# Side-chain swaps in a minibinder against a DUF982 domain-containing protein

The helical site on this DUF982 domain-containing protein posed a problem of mixed chemistry. Leucines, an alanine and a cysteine lay among arginines, a lysine and glutamates, so a binder had to cover nonpolar surface while accommodating charged groups that are costly to remove from water.

Target sequence: MVKLDDGVFDPAVKVHSARAGQVQHIGSARKAAEWLLNEWPMKIDTAKARVARKACLEVLEGQRKAAAARKAFREAAEEAGILIDDDSRPPTGTVKRNR

Starting binder sequence: SLSEKLKDLLIKLRLTVSLMEGDGYSKDFFKKLKNTAEKLINKIYKEIKKENLSEEEKKEIYKEVKKQIKKIEKEEKENN

In silico complex, binder last:
Amino acid sequence: MVKLDDGVFDPAVKVHSARAGQVQHIGSARKAAEWLLNEWPMKIDTAKARVARKACLEVLEGQRKAAAARKAFREAAEEAGILIDDDSRPPTGTVKRNR
Amino acid sequence: SLSEKLKDLLIKLRLTVSLMEGDGYSKDFFKKLKNTAEKLINKIYKEIKKENLSEEEKKEIYKEVKKQIKKIEKEEKENN
Repeated sequence: MVKLDDGVFDPAVKVHSARAGQVQHIGSARKAAEWLLNEWPMKIDTAKARVARKACLEVLEGQRKAAAARKAFREAAEEAGILIDDDSRPPTGTVKRNR
Repeated sequence: SLSEKLKDLLIKLRLTVSLMEGDGYSKDFFKKLKNTAEKLINKIYKEIKKENLSEEEKKEIYKEVKKQIKKIEKEEKENN
């Protein structure tokens, strides 16, 4: 179920968790915000990361559609090197599936 | 455990303060972020009263809120 505050990502954005070496499915603006705040690998705050945080906040406040935050988060994740881009073509390697 | 509403409020607070810690914002935008953070803090305190939380859960939330308040105060000094 989607609440106005949650902003569901459809499809989820797949990212690599450097901490656990696992694929994580980021399915909402709230989960994306948690990642931007807790799991972000970059030392330097970039413009794309700031745009993603702002977009996630705006979605959670009911001011913006989830798709905008999804796009911004995906672009920040790609810049940070954690994006797993399975929806366009499968990556080669084993990172996407760990236990 | 914490309700989804309380989790949402806490994340919104952390996001708002994280944006306040950034550079390059106008004073008007900074004031809007500060007002948003203060409203969120009030909503968190109200929500804590509604929910049947353990004392450990309350302590954890108050610790997080106090951490965010300290960040707001630091940013206010630097936005002078």

The binder had 80 residues and met the target mainly through its first helix. In each round, a script made one swap in the incumbent, the best design up to that point. All structures described here, and all gains, losses and neutral effects, were computational estimates rather than measurements.

Round 1. Per the model, aspartate in place of Ile11 probably lowered affinity by a large margin. The isoleucine, on the binder's first helix, had rested against target Arg30 and Glu34, whereas the variant could not be placed reliably on the target. Lost nonpolar contact and a carboxylate brought near target Glu34 may both have contributed. The starting design remained the incumbent.

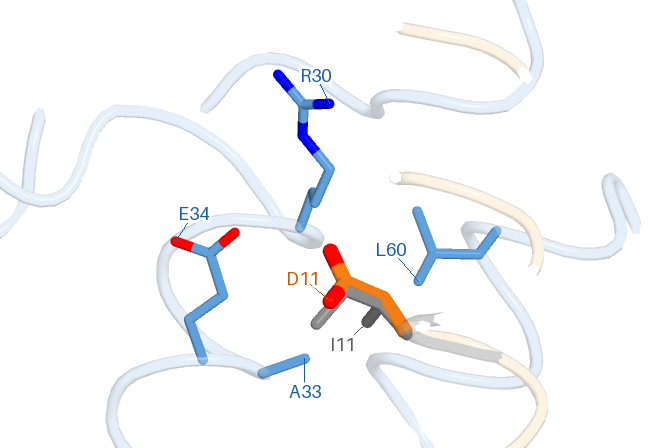
Aspartate (orange) in place of binder Ile11 (gray), laid onto the earlier pose, with target Arg30, Ala33, Glu34 and Leu60 in blue. These views use one predicted model apiece and draw its polar contacts as dashes; some don't hold up in repeat predictions, and the text doesn't count them.

Round 2. Incorporating tyrosine in place of Phe29 was predicted to boost affinity. Phenylalanine, on the binder's second helix, had packed against target Lys54, while tyrosine only grazed that residue. The swap kept the aromatic ring and added a hydroxyl, which might suit partly exposed surroundings, but the contacts did not explain the gain. The Tyr29 variant became the incumbent.

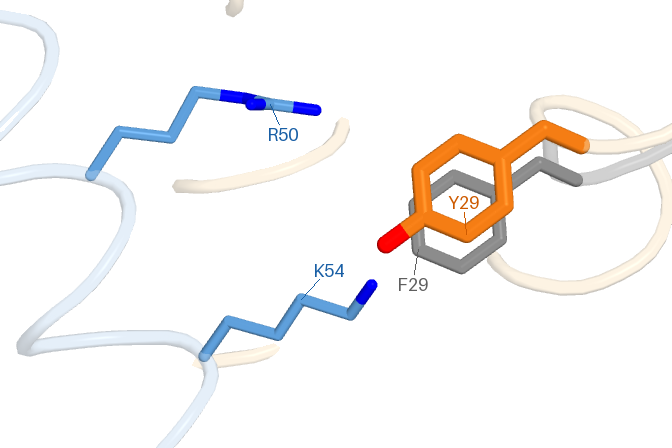
Tyrosine in place of binder Phe29, with target Arg50 and Lys54.

Round 3. If tested, serine in place of Leu15 was expected to come out far behind the incumbent. This first-helix leucine had sat among target Ala33, Leu37, Arg53, Cys56 and Leu57, in the middle of the site. With serine, no dependable bound arrangement emerged. A small hydroxyl side chain presumably could not cover that largely nonpolar patch, and leucine was kept.

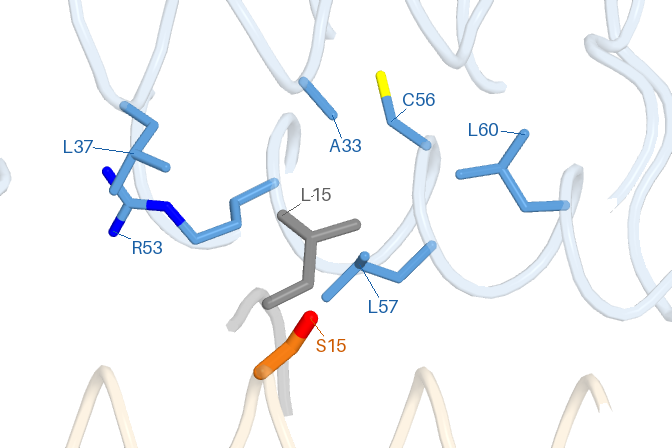
Serine in place of binder Leu15, with target Ala33, Leu37, Arg53, Cys56 and Leu57.

Round 4. Binding was modelled for asparagine in place of Lys12, and the result was a loss relative to the incumbent. From the first helix, lysine had lain against target Leu57 and Leu60 and hydrogen-bonded to the Leu60 backbone. Asparagine instead bonded to target Arg53, with the binder docked differently. It probably lacked the hydrocarbon length needed to reach along the leucines. Lysine stayed.

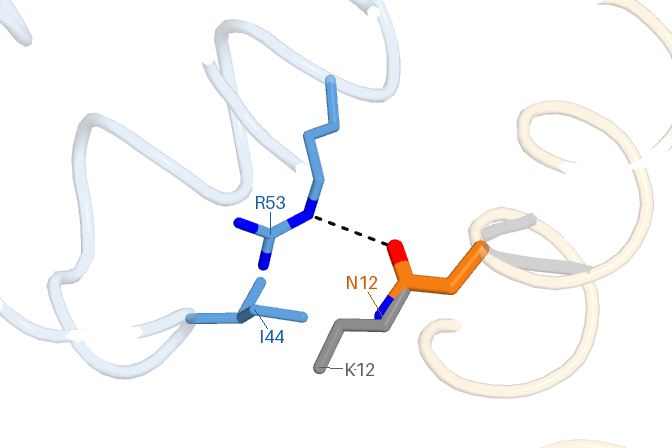
Asparagine in place of binder Lys12, with the old binder laid onto the new pose beside target Ile44 and Arg53.

Round 5. According to the model, phenylalanine in place of Lys7 probably weakened binding greatly. The first-helix lysine had touched target Arg30 despite their like charges. Removing that repulsion might have seemed helpful, yet the model found no convincing placement for the variant. A rigid, nonpolar ring may have suited this charged edge poorly, and the swap was dropped.

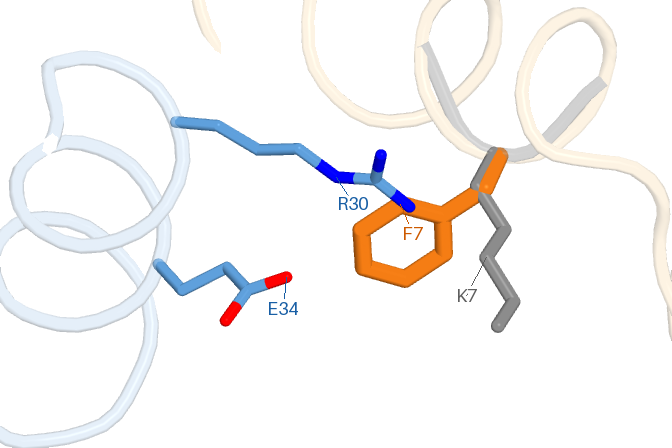
Phenylalanine in place of binder Lys7, laid onto the earlier pose, with target Arg30 and Glu34.

Round 6. Incorporating leucine in place of Arg14 was predicted to reduce affinity. The first-helix arginine had served two purposes, packing against target Leu37 and hydrogen-bonding to target Asn38. Leucine preserved the packing but had no polar group to offer, so the missing hydrogen bond was the likeliest cause. The incumbent retained arginine.

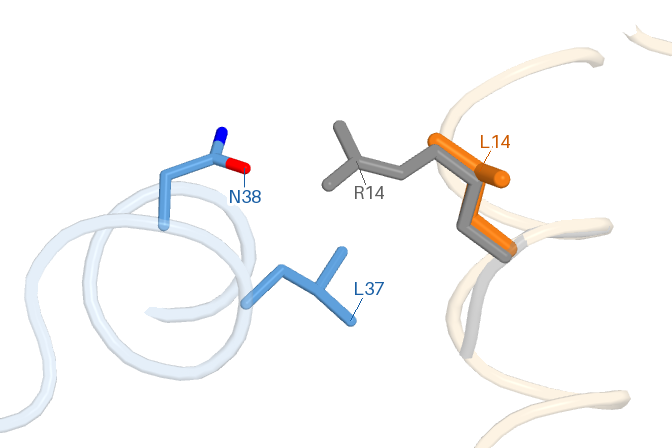
Leucine in place of binder Arg14, with target Leu37 and Asn38.

Round 7. In a test, tyrosine in place of Asp8 was expected to finish about level with the incumbent. The first-helix aspartate had formed a salt bridge with target Arg30. Tyrosine instead lay against target Leu4, Asp5 and Leu60 and hydrogen-bonded to the Asp5 backbone. The new contacts seemingly just offset the lost ion pair, and the swap was not carried forward.

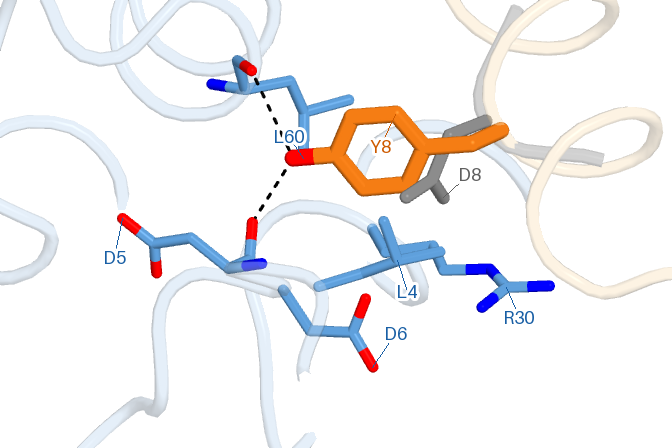
Tyrosine in place of binder Asp8, with target Leu4, Asp5, Arg30 and Leu60.

Round 8. Binding was computed for aspartate in place of Ser18, and the result was a loss against the incumbent. Serine, on the first helix, had hydrogen-bonded to target Arg53. Aspartate formed a salt bridge with that arginine and also met target Leu37, so the contacts alone did not account for the decline. Stripping water from a carboxylate beside a leucine may have cost more than the ion pair returned. Serine was kept.

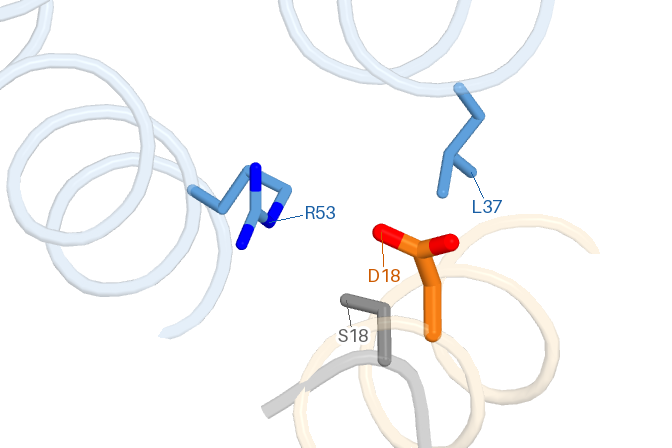
Aspartate in place of binder Ser18, with target Leu37 and Arg53.

Round 9. Per the model, isoleucine in place of Leu15 probably lowered affinity sharply. Isoleucine still reached target Ala33, Leu37, Arg53 and Leu57, but it lost Cys56, and the binder shifted on the site. Because the two residues are isomers that branch at different carbons, the result suggested that this patch was sensitive to shape as well as hydrophobicity. The incumbent stood.

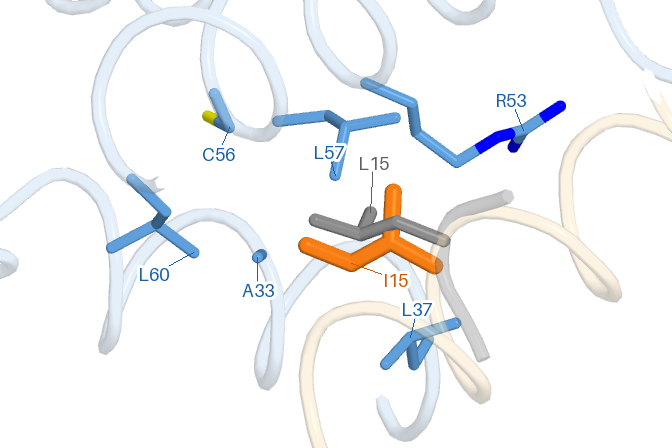
Isoleucine in place of binder Leu15, with target Ala33, Leu37, Arg53, Cys56 and Leu57.

Round 10. Introducing glutamine in place of Leu15 was predicted to reduce affinity severely. Whereas leucine had fitted against the target's central patch, the glutamine variant yielded no trustworthy complex. Glutamine is close to leucine in size, but its amide would probably have lacked hydrogen-bond partners among the nonpolar side chains there. The swap was discarded.

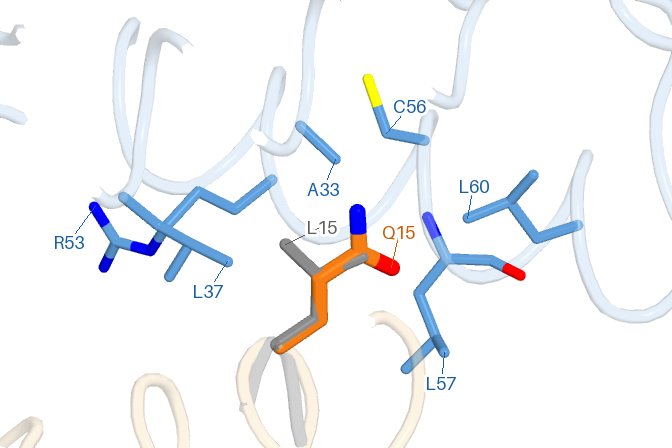
Glutamine in place of binder Leu15, laid onto the earlier pose, with target Ala33, Leu37, Arg53, Cys56 and Leu57.

Round 11. If tested, glutamate in place of Ser18 was expected to fall far behind the incumbent. Serine's hydrogen bond gave way to a salt bridge with target Arg53 and contact with target Leu37, while binder Asp23 gained a backbone hydrogen bond to target Arg50. These additions did not explain the loss. As with aspartate, a larger, charged group may have fitted this spot poorly. Serine again stayed.

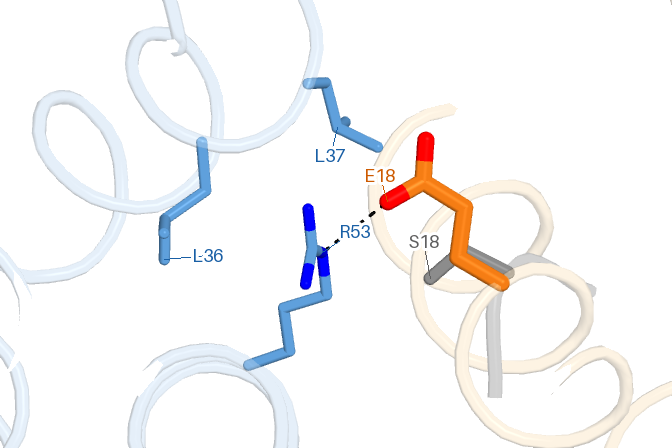
Glutamate in place of binder Ser18, with target Leu36, Leu37 and Arg53.

Round 12. Binding was modelled for alanine in place of Leu15, and the result was a large loss relative to the incumbent. The variant's position on the target became uncertain. Alanine is nonpolar and favors helices, but its methyl group presumably could not span the surface that leucine had covered between target Ala33 and Leu57. Leucine was retained.

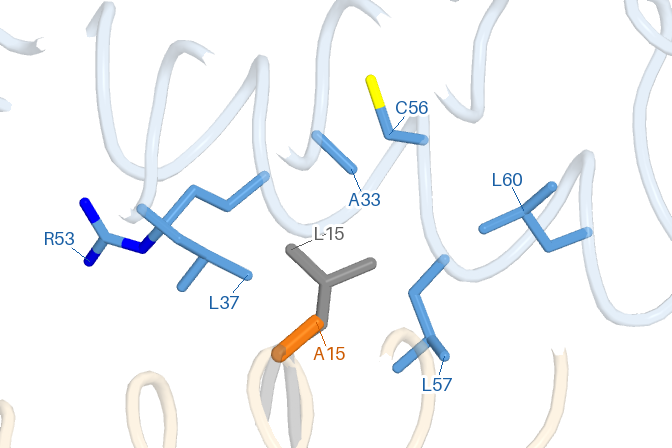
Alanine in place of binder Leu15, laid onto the earlier pose, with target Ala33, Leu37, Arg53, Cys56 and Leu57.

Round 13. By the model's estimate, arginine in place of Lys7 probably left affinity about unchanged. Lysine had packed against target Arg30, with the two positive charges close together, while the new arginine only brushed it. Unlike phenylalanine, arginine kept the position flexible and polar, which may explain why it was tolerated. Without a gain, the incumbent kept lysine.

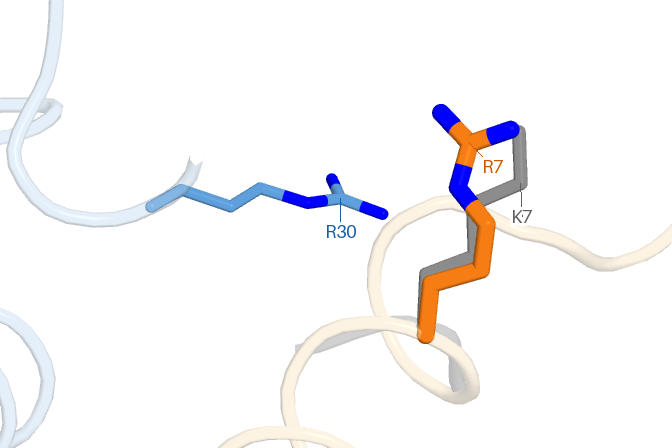
Arginine in place of binder Lys7, with target Arg30.

Round 14. Incorporating serine in place of Tyr25 was predicted to boost affinity. The tyrosine, in the loop after the binder's first helix, had leaned on target Arg50. Serine hydrogen-bonded to that arginine, and binder Leu19 gained a backbone hydrogen bond to it as well. Removing the ring may have let the guanidinium group settle among polar partners. This variant, carrying Ser25 and Tyr29, became the incumbent.

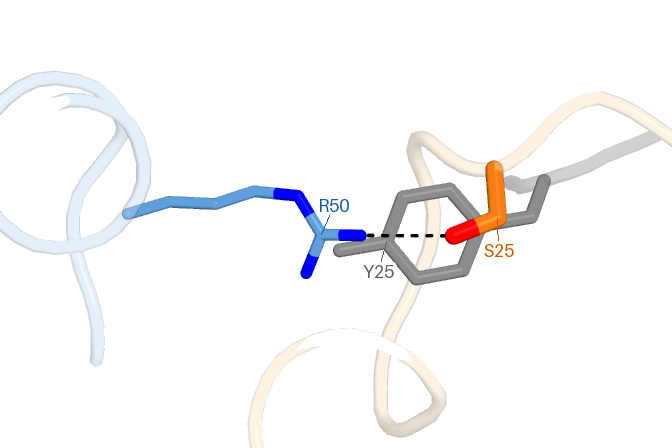
Serine in place of binder Tyr25, with target Arg50.

Round 15. Were it tested, tryptophan in place of Leu19 was expected to trail the incumbent by a wide margin. Leucine, late in the first helix, had packed against target Arg50, Arg53 and Lys54. Tryptophan lost the Arg53 contact and the backbone hydrogen bond to Arg50. Elsewhere, binder Leu15 parted from target Cys56, binder Ser18 lost its backbone bond to target Arg53, and binder Ser25 no longer bonded to target Arg50. The bulky indole probably disturbed its neighbors' fit, and the swap was rejected.

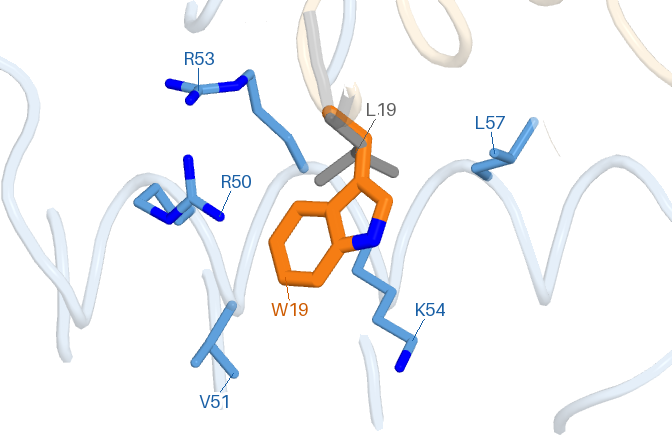
Tryptophan in place of binder Leu19, with target Arg50, Val51, Arg53, Lys54 and Leu57.

Round 16. Binding was computed for aspartate in place of Ser18, now in the design carrying Ser25, and the result was a large loss. Serine had packed against target Arg53 and made side-chain and backbone hydrogen bonds to it. Aspartate formed a salt bridge there and touched target Leu37, but binder Leu19 lost contact with Arg53, and binder Ser25 lost its bond to target Arg50. That wider disruption might explain a steeper drop than in round 8. The incumbent was unchanged.

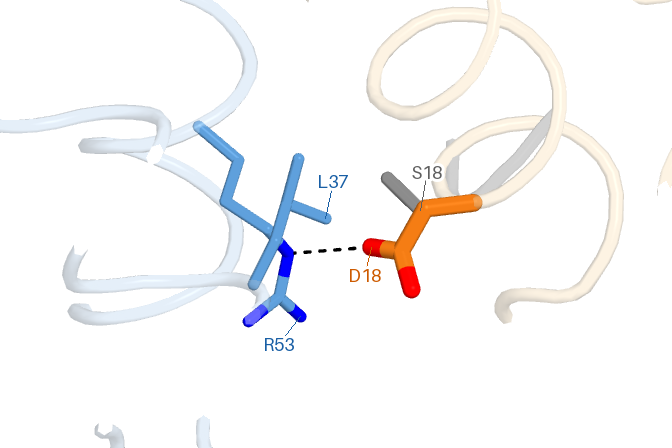
Aspartate in place of binder Ser18, with target Leu37 and Arg53.

Round 17. Per the model, glutamine in place of Lys7 probably made little difference to affinity. In this design, both side chains made only glancing contact with target Arg30, although binder Ile11 gained packing against that arginine in the variant. A positive charge therefore seemed unnecessary at binder position 7. The swap was not adopted.

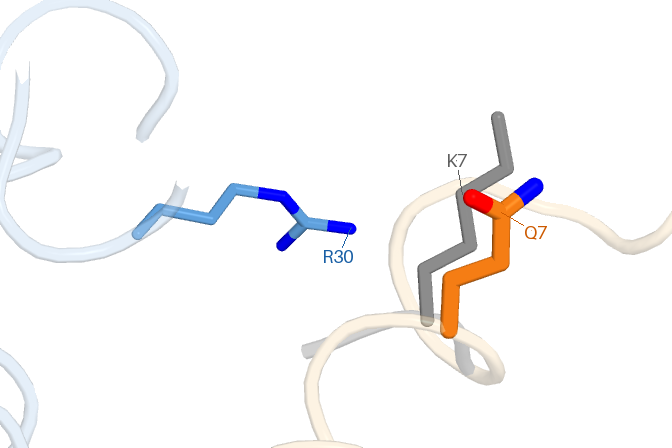
Glutamine in place of binder Lys7, with target Arg30.

The best design overall was the incumbent from round 14, with serine in place of Tyr25 and tyrosine in place of Phe29. Its predicted binding ranked far above that of the starting design, and its interface was modelled with confidence.

Final binder sequence: SLSEKLKDLLIKLRLTVSLMEGDGSSKDYFKKLKNTAEKLINKIYKEIKKENLSEEEKKEIYKEVKKQIKKIEKEEKENN

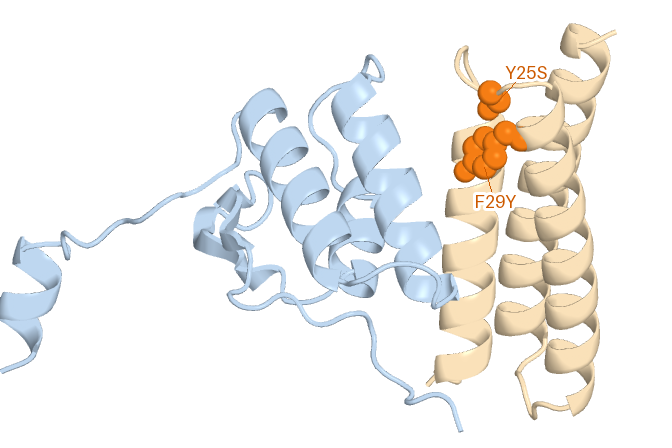
The final complex, with the target pale blue, the binder pale orange and the changed side chains, Ser25 and Tyr29, as orange spheres.

At the center of the interface, the predictions favored leucine at binder position 15, set against target Ala33, Leu37, Arg53, Cys56 and Leu57. Smaller, polar and differently branched replacements all fared far worse. On the same helix, they favored nonpolar Ile11 beside target Glu34 and moderately sized Leu19 against target Arg50, Arg53 and Lys54. Long side chains with polar tips suited the flanks, with binder Lys12 lying along target Leu57 and Leu60, and binder Arg14 engaging target Leu37 and Asn38.

Opposite target Arg53 and Arg50, the predictions favored small, neutral hydrogen-bonding residues, binder Ser18 and Ser25, with tyrosine preferred to phenylalanine at position 29. Binder Glu4 kept a salt bridge to target Arg30, but its contribution was never isolated. Binder position 8 accepted aspartate or tyrosine, and position 7 accepted flexible polar residues. The choices to avoid in the binder, on these predictions, were carboxylates at positions 11 and 18, even where a salt bridge could form, bulky aromatic rings at 7 and 19, a short side chain at 12 and a purely nonpolar one at 14.